A methionine on a strand of the target lies at the heart of this binding site, touched by both CDR1 and CDR3 of the starting nanobody. The target is a bacterial Activator of Hsp90 ATPase homologue 1/2-like C-terminal domain-containing protein, and the binder is a 121-residue VHH. All structures and all shifts in binding described here come from computation, not experiment.

Target sequence: MSANIYQEVIIHSSPNSVYETLLNEQQFSEVTGGAPTKIVPEEGGHFSLFGGMIEGRTIELVANERIVQAWRAANWEPGVYSIAKFDIQTKGDETLLVFTHSGFPEEQKPHLEAGWHENYWLPLQKHLSE

Starting nanobody: QVQLVESGGGLVQAGGSLRLSCAASGFISSINVMAWYRQAPGKEREWVAAISSIGGSTRYADSVKGRFTISRDNAKNTVYLQMNSLKPEDTAVYYCNVLEMVGPFRFERYWGQGTQVTVSA

Modelled complex:
Amino acid sequence: MSANIYQEVIIHSSPNSVYETLLNEQQFSEVTGGAPTKIVPEEGGHFSLFGGMIEGRTIELVANERIVQAWRAANWEPGVYSIAKFDIQTKGDETLLVFTHSGFPEEQKPHLEAGWHENYWLPLQKHLSE
Amino acid sequence: QVQLVESGGGLVQAGGSLRLSCAASGFISSINVMAWYRQAPGKEREWVAAISSIGGSTRYADSVKGRFTISRDNAKNTVYLQMNSLKPEDTAVYYCNVLEMVGPFRFERYWGQGTQVTVSA
Repeated sequence: MSANIYQEVIIHSSPNSVYETLLNEQQFSEVTGGAPTKIVPEEGGHFSLFGGMIEGRTIELVANERIVQAWRAANWEPGVYSIAKFDIQTKGDETLLVFTHSGFPEEQKPHLEAGWHENYWLPLQKHLSE
Repeated sequence: QVQLVESGGGLVQAGGSLRLSCAASGFISSINVMAWYRQAPGKEREWVAAISSIGGSTRYADSVKGRFTISRDNAKNTVYLQMNSLKPEDTAVYYCNVLEMVGPFRFERYWGQGTQVTVSA
């Protein structure tokens, strides 16, 4: 039994910029304030974000439209992964990011819900507004 | 409470070297990132280098690659910045920073007070 997180975020930048920033290790590292970042930007590629605090593998890529990841926090039990899905949609001159997250440890939902805003959306919006 | 104390700053001639240290007191989770930032007069604070507690993974700003080396001593909860081939443009207040995971996908960020580095021509 798994809980779901659903979030919609407006980003004042193009879908291409949002897609590339999420998959480019240099740009994502800047979003995190310089944390060591590794991203193999292909399906099956490993990623390690926030200095290894977040890790996983990319499941599906559709250029400028969708990213799906097997995603986990490093302090989860070994072998426990969740599914993070970034649906990147055009909205005028901006991006509507439709985000869903499922399969995570159910008790962690409130922290994960806040964490996506604090660690991803707000820093991403700041990075792309420059 | 995590407290960060920087040391090792000072005045040095261009081409010289300095080694900065930052000791963290208090409890820090085993998964963290220690980093150095700097702020020159009239400029925004900028990231310089970072090192993860996991595997010693490092990252450097382009402006310091090849000249600066970040390292850490996990037993002492201390991060170091070896700065070689210093240039006048490296003049800044250098700040220690720790990013730690304090809960599920919840990070805390701590800052030191800064140490002045001045590089004379």

Numbering is sequential along each chain and follows no antibody scheme. At the outset, binder Ile31, Met101 and Phe107 surround that methionine, target Met53. Binder Phe105 occupies a pocket lined by target Ile54, Trp71, Leu112, Gly115, Trp116, Asn119 and Tyr120, while CDR2 and the framework meet the loops around target Gly51 and Pro36. Each step mutates the baseline, meaning the best design so far, and is compared with it.

## Step 1: I31F and N32F

Two CDR1 mutations, I31F and N32F, replace an isoleucine resting on target Met53 and Ala74 and an asparagine that only grazes Met53. Predicted affinity increases, and both enter the baseline. Phe31 keeps the old contacts and adds target Asn75, Phe32 remains peripheral, and binder Ile54 gains contact with Met53. The longer reach at position 31 is a plausible cause, although this step does not separate the mutations.

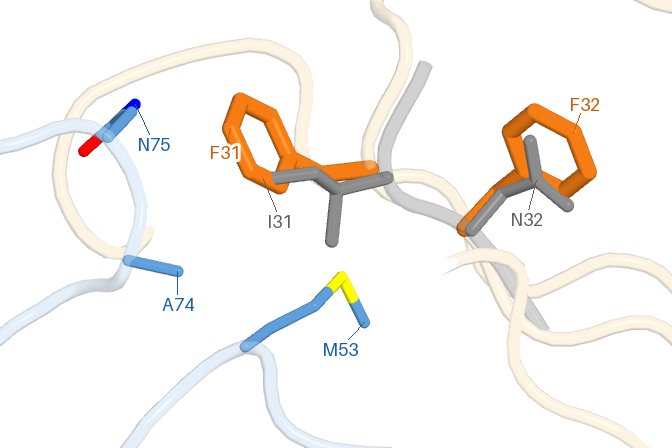
I31F and N32F beside target Met53, Ala74 and Asn75, with old side chains gray, new ones orange and target residues blue. These views use one predicted model apiece and draw its polar contacts as dashes; the text follows the consensus of the predictions, so the two can differ.

## Step 2: R59Y and L99I

R59Y replaces a CDR2 arginine that hydrogen-bonds to target Gln26 and Ser29 and touches Pro36, while L99I alters a CDR3 leucine lying against target Met53. Predicted affinity decreases sharply, so neither is kept. Tyr59 bonds to target Ser48 instead, Ile99 meets target Ala35, and both Ile99 and binder Phe31 lack contact with Met53. The lost arginine bonds and thinner coverage of the methionine may both contribute.

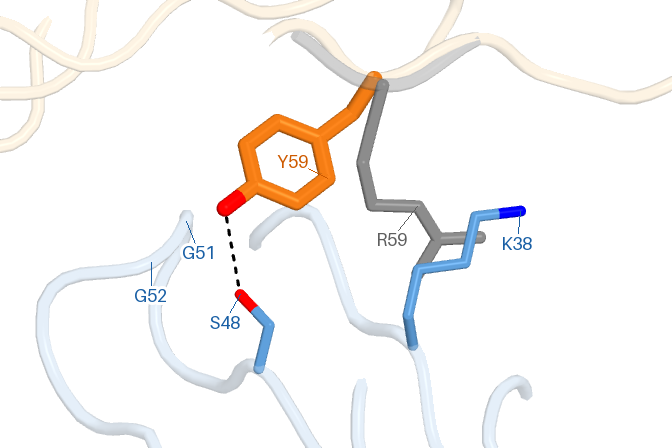
R59Y near target Lys38, Ser48, Gly51 and Gly52, with the old binder laid onto the new pose.

## Step 3: F31L

F31L puts leucine in place of the CDR1 ring that spans target Met53, Ala74 and Asn75. The result is a decrease in predicted affinity, and Phe31 stays. Leu31 reaches only Met53; elsewhere, binder Ser52 loses its hydrogen bond and binder Leu99 leaves Met53. Leucine is probably too short to bridge the strand and the neighbouring loop.

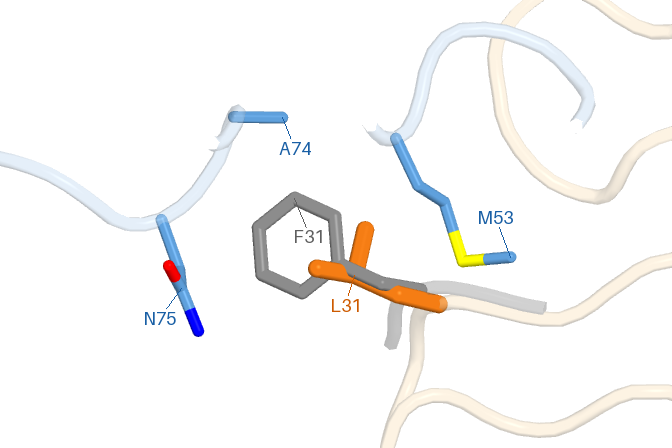
F31L with target Met53, Ala74 and Asn75.

## Step 4: M101S

In CDR3, M101S shortens a methionine that contacts target Met53 and Asn75. Predicted affinity decreases steeply, and the baseline retains Met101. Ser101 still touches Met53 but no longer reaches Asn75. A small polar side chain presumably buries much less of this surface than a long, flexible, nonpolar one.

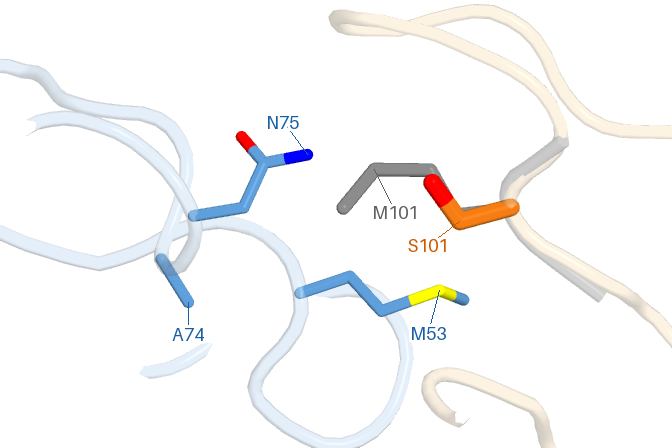
M101S alongside target Met53, Ala74 and Asn75.

## Step 5: F105Y

F105Y adds a hydroxyl to the CDR3 ring seated among target Trp71, Leu112, Trp116 and their pocket neighbours. A large decrease in predicted affinity follows, and the mutation is dropped. Tyr105 keeps every contact, including the backbone hydrogen bond to target Asn119, so the contacts do not explain the loss. One possibility is the cost of burying a hydroxyl that finds no bonding partner.

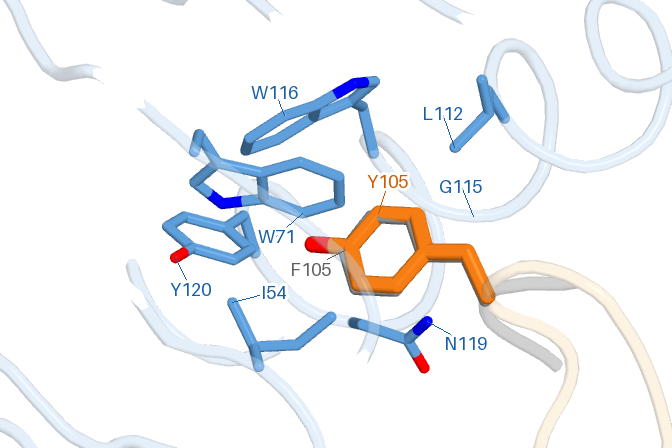
F105Y among target Ile54, Trp71, Leu112, Gly115, Trp116, Asn119 and Tyr120.

## Step 6: F31M and F105Q

F31M and F105Q replace two rings, one on target Met53, Ala74 and Asn75 and the other in the pocket. Predicted affinity is essentially unchanged, and the baseline stands. Met31 preserves all three contacts. Gln105 loses target Ile54 and Trp116 but adds a side-chain hydrogen bond to Asn119, which may offset the reduced packing in a way tyrosine could not. Opposing effects of the two mutations could also cancel.

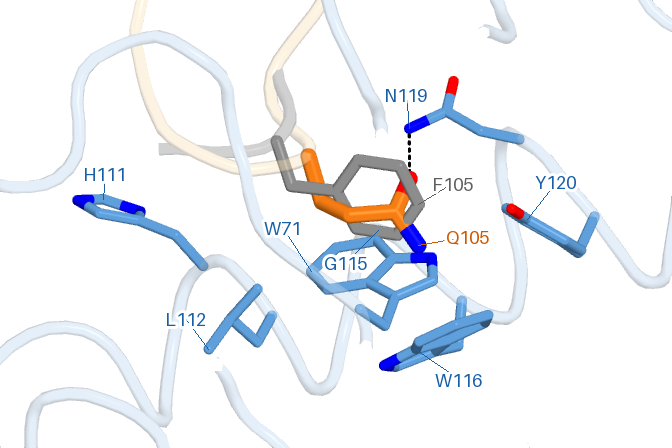
F105Q with target Trp71, His111, Leu112, Gly115, Trp116, Asn119 and Tyr120.

## Step 7: F32L and F107H

F32L changes a CDR1 residue at the fringe of target Met53, and F107H changes a CDR3 ring pressed against target Phe50, Met53 and Asn119. Together they decrease predicted affinity greatly and are discarded. The complex cannot be modelled reliably, so the new contacts are unknown. A polar histidine may suit the Phe50 and Met53 patch poorly, but a contribution from F32L cannot be excluded.

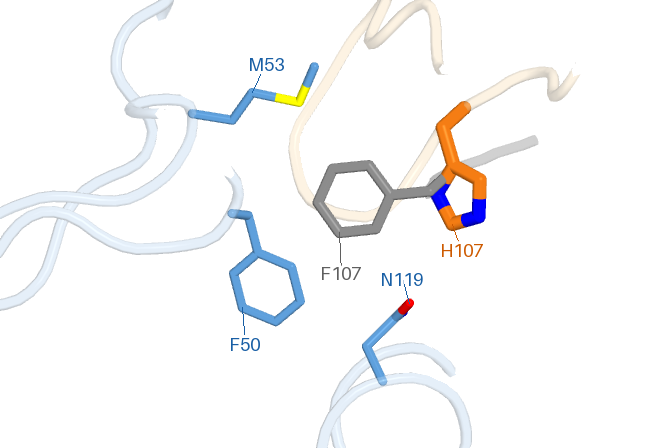
F107H with target Phe50, Met53 and Asn119.

## Step 8: R59Y

R59Y now appears alone, again removing the arginine bonded to target Gln26 and Ser29. Predicted affinity decreases, and Arg59 is retained. Tyr59 lies against target Pro36 and Lys38 without a hydrogen bond, suggesting that ring packing does not replace the arginine's polar interactions. The loss is smaller than in step 2, which implies that L99I adds a penalty there.

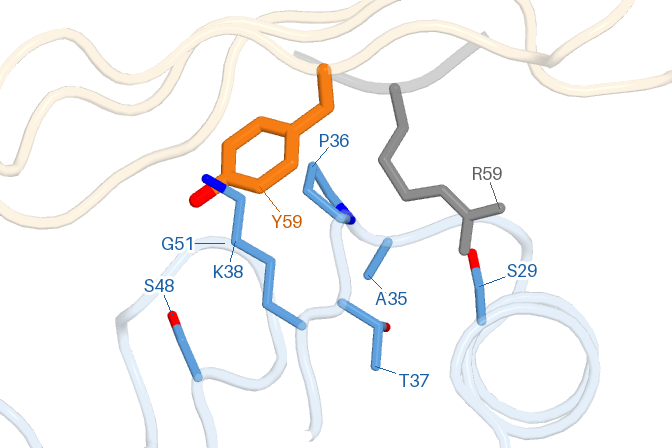
R59Y near target Ser29, Pro36, Lys38, Ser48 and neighbouring residues.

## Step 9: G103A

G103A adds a methyl group to a CDR3 glycine that only brushes target Asn75. This increases predicted affinity, and Ala103 joins the baseline. The alanine contacts target His111, while binder Pro104 trades His111 for target Asn75 and Trp76. The extra packing may help, as may a stiffer loop, since alanine allows fewer backbone conformations than glycine.

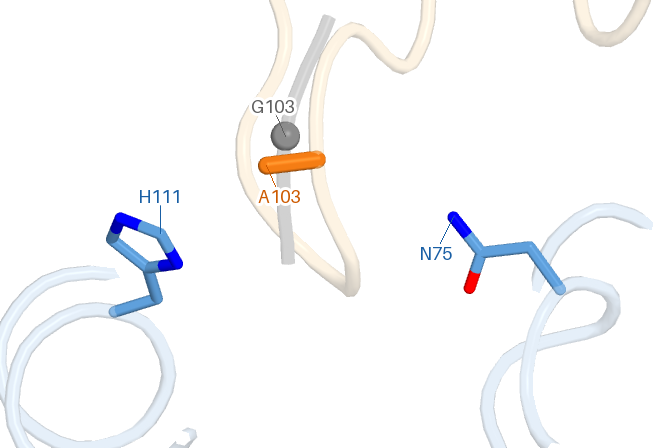
G103A with target Asn75 and His111.

## Step 10: A50L and M101I

A50L enlarges a CDR2 alanine sitting on target Pro36, and M101I puts a branched residue where methionine meets target Met53 and Asn75. Predicted affinity decreases severely, and neither carries forward. No dependable pose emerges. Leucine may crowd Pro36, or isoleucine may lack the reach that serine also lacks at position 101, but the effects cannot be separated.

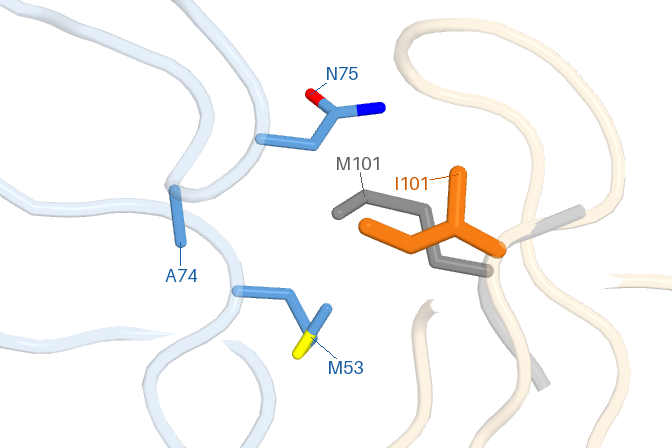
M101I beside target Met53, Ala74 and Asn75.

## Step 11: F31I and A103G

F31I and A103G restore two starting residues, removing the ring on target Met53, Ala74 and Asn75 and the methyl on target His111. The decrease in predicted affinity is large, so Phe31 and Ala103 remain. Ile31 touches only Met53, Gly103 makes almost no contact, and binder Pro104 leaves target Asn75 and Trp76. The result agrees with steps 3 and 9 and suggests that covering the Asn75 loop matters.

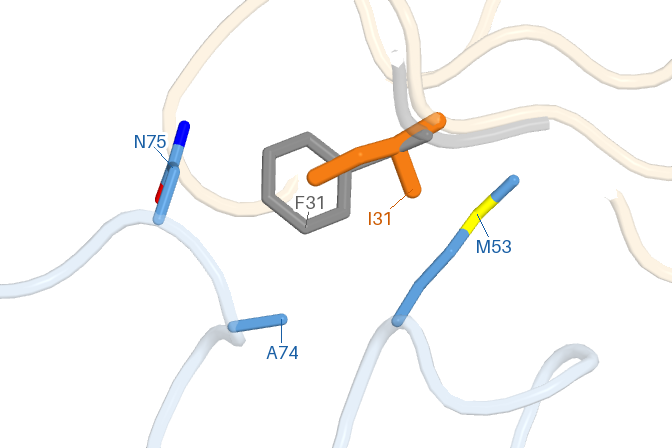
F31I with target Met53, Ala74 and Asn75.

## Step 12: I54K

I54K places a charge where the binder's CDR2 isoleucine rests on target Gly52 and Met53. Predicted affinity decreases, leaving the baseline as it is. Lys54 finds no stable partner, and binder Ser52 loses its bond to the backbone of target Gly51. The lysine probably prefers solvent to this uncharged surface.

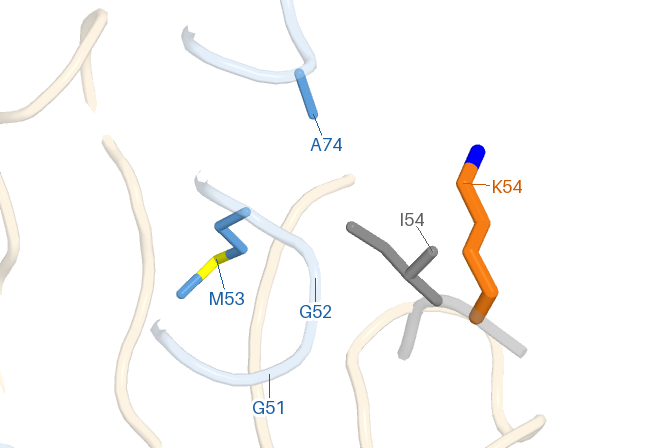
I54K near target Gly51, Gly52, Met53 and Ala74.

## Step 13: S52L

S52L replaces the CDR2 serine that touches target Gly51 and hydrogen-bonds to its backbone. An increase in predicted affinity brings Leu52 into the baseline. The pose shifts: Leu52 lies on target Gly52 and Met53, binder Val33 moves from target Pro36 to Gly51 and Met53, and binder Tyr37 switches its hydrogen bond from the backbone of target Gly33 to that of Gly34. Added nonpolar burial around Met53 appears to outweigh the lost serine bond.

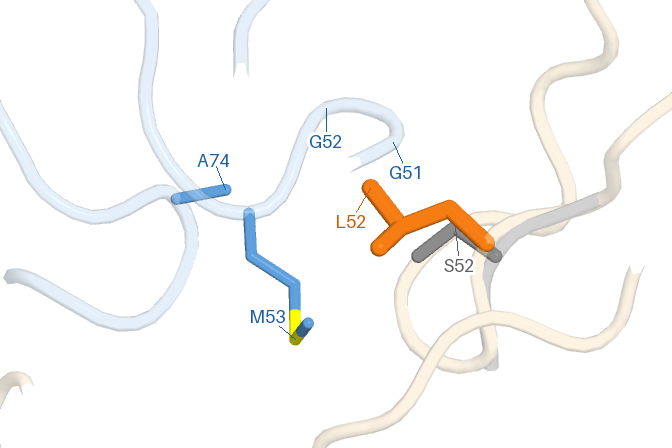
S52L near target Gly51, Gly52, Met53 and Ala74, with the old binder laid onto the new pose.

## Step 14: A35K

A35K lengthens a binder alanine at the end of CDR1 that has only marginal contact with target Pro36. Predicted affinity decreases strongly, and the alanine is kept. The variant yields no trustworthy model of the complex. A long, charged side chain may have neither room nor a countercharge here, though no contacts are available to confirm this.

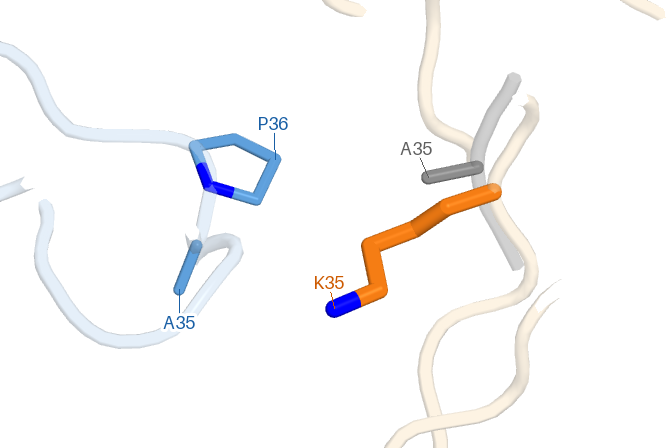
Binder A35K with target Ala35 and Pro36.

## Step 15: L99W

L99W introduces a bulky indole where the CDR3 leucine meets target Phe50 and Met53. Predicted affinity holds about level, and Leu99 stays. Trp99 keeps Phe50 but exchanges Met53 for target Ala35. Isoleucine in step 2 touches Ala35 alone, so holding on to Phe50 may be why tryptophan is tolerated. A new bond from binder Arg109 to the backbone of target Gly33 could also compensate.

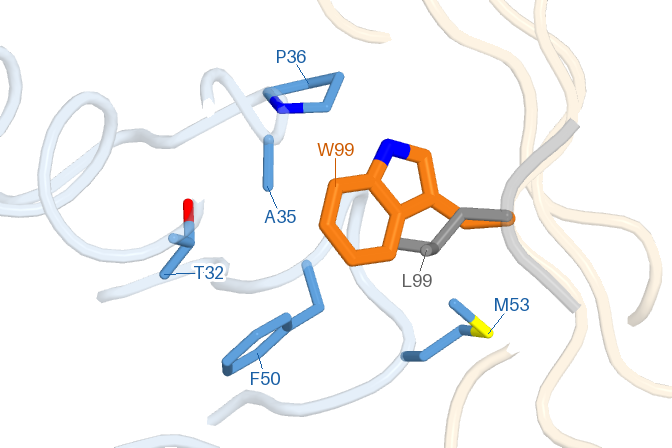
L99W among target Thr32, Ala35, Pro36, Phe50 and Met53.

## Step 16: R106H

R106H alters a CDR3 arginine that scarcely reaches target Glu118. There is no appreciable change in predicted affinity, and the mutation is not adopted. His106 forms a hydrogen bond to Glu118, but such a bond at the edge of an interface probably gains little over bonding to water.

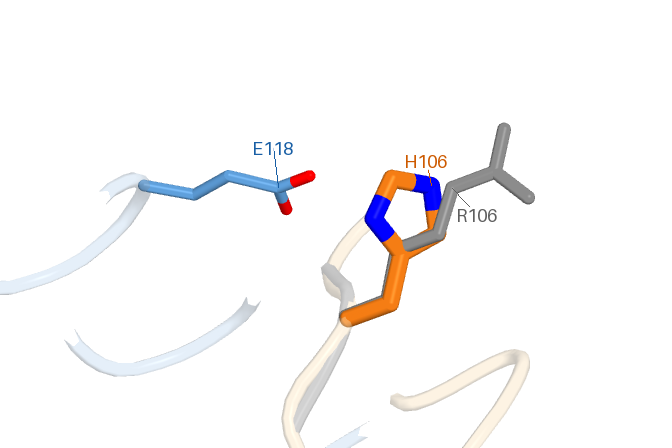
R106H with target Glu118.

## The final design and what the predictions favor

The best design is the baseline set in step 13, carrying I31F, N32F, S52L and G103A. Its predicted affinity is far higher than that of the starting nanobody, and its interface is modelled with confidence.

Final nanobody: QVQLVESGGGLVQAGGSLRLSCAASGFISSFFVMAWYRQAPGKEREWVAAILSIGGSTRYADSVKGRFTISRDNAKNTVYLQMNSLKPEDTAVYYCNVLEMVAPFRFERYWGQGTQVTVSA

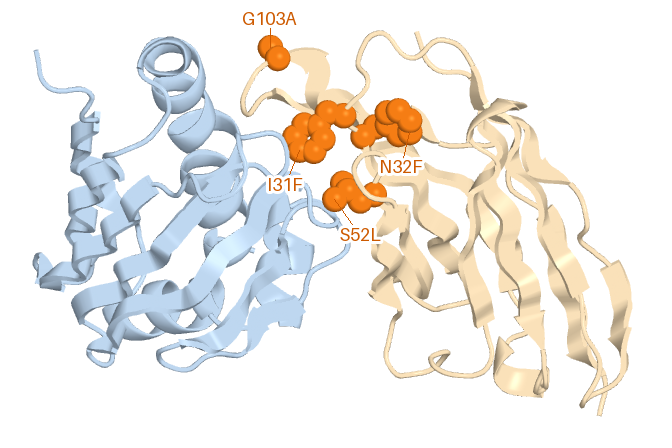
The final complex, with the target pale blue, the binder pale orange and side chains that differ from the start as orange spheres.

The predictions favor a nonpolar enclosure of target Met53, formed in the final model by binder Phe31, Val33, Leu52, Leu99, Met101 and Phe107. Position 31 does best with a side chain that also reaches target Ala74 and Asn75, such as phenylalanine or possibly methionine. Leucine is preferred to serine at 52, methionine to serine at 101, and isoleucine to lysine at 54. Alanine is preferred to glycine at 103, although its contact with target His111 does not persist in the final model.

Phenylalanine at binder position 105 fills the pocket beside target Trp71, and glutamine is tolerated there in combination with Met31. Position 59 favors arginine over tyrosine, with hydrogen bonds that end up on target Ser48 and the Gly51 backbone. The framework adds support through Tyr37 on target Gly34, Trp47 on target Pro36 and Lys38, and a salt bridge from Asp62 to that lysine, though none of these is varied.

The predictions disfavor lysine at binder positions 35 and 54, tyrosine at 105, and shorter side chains at 31 and 101. Leucine at 50 and histidine at 107 are suspect, but each appears only in a pair. Overall, modelled binding benefits more from close nonpolar coverage of target Met53 and its neighbouring loops than from an extra hydrogen bond at the rim.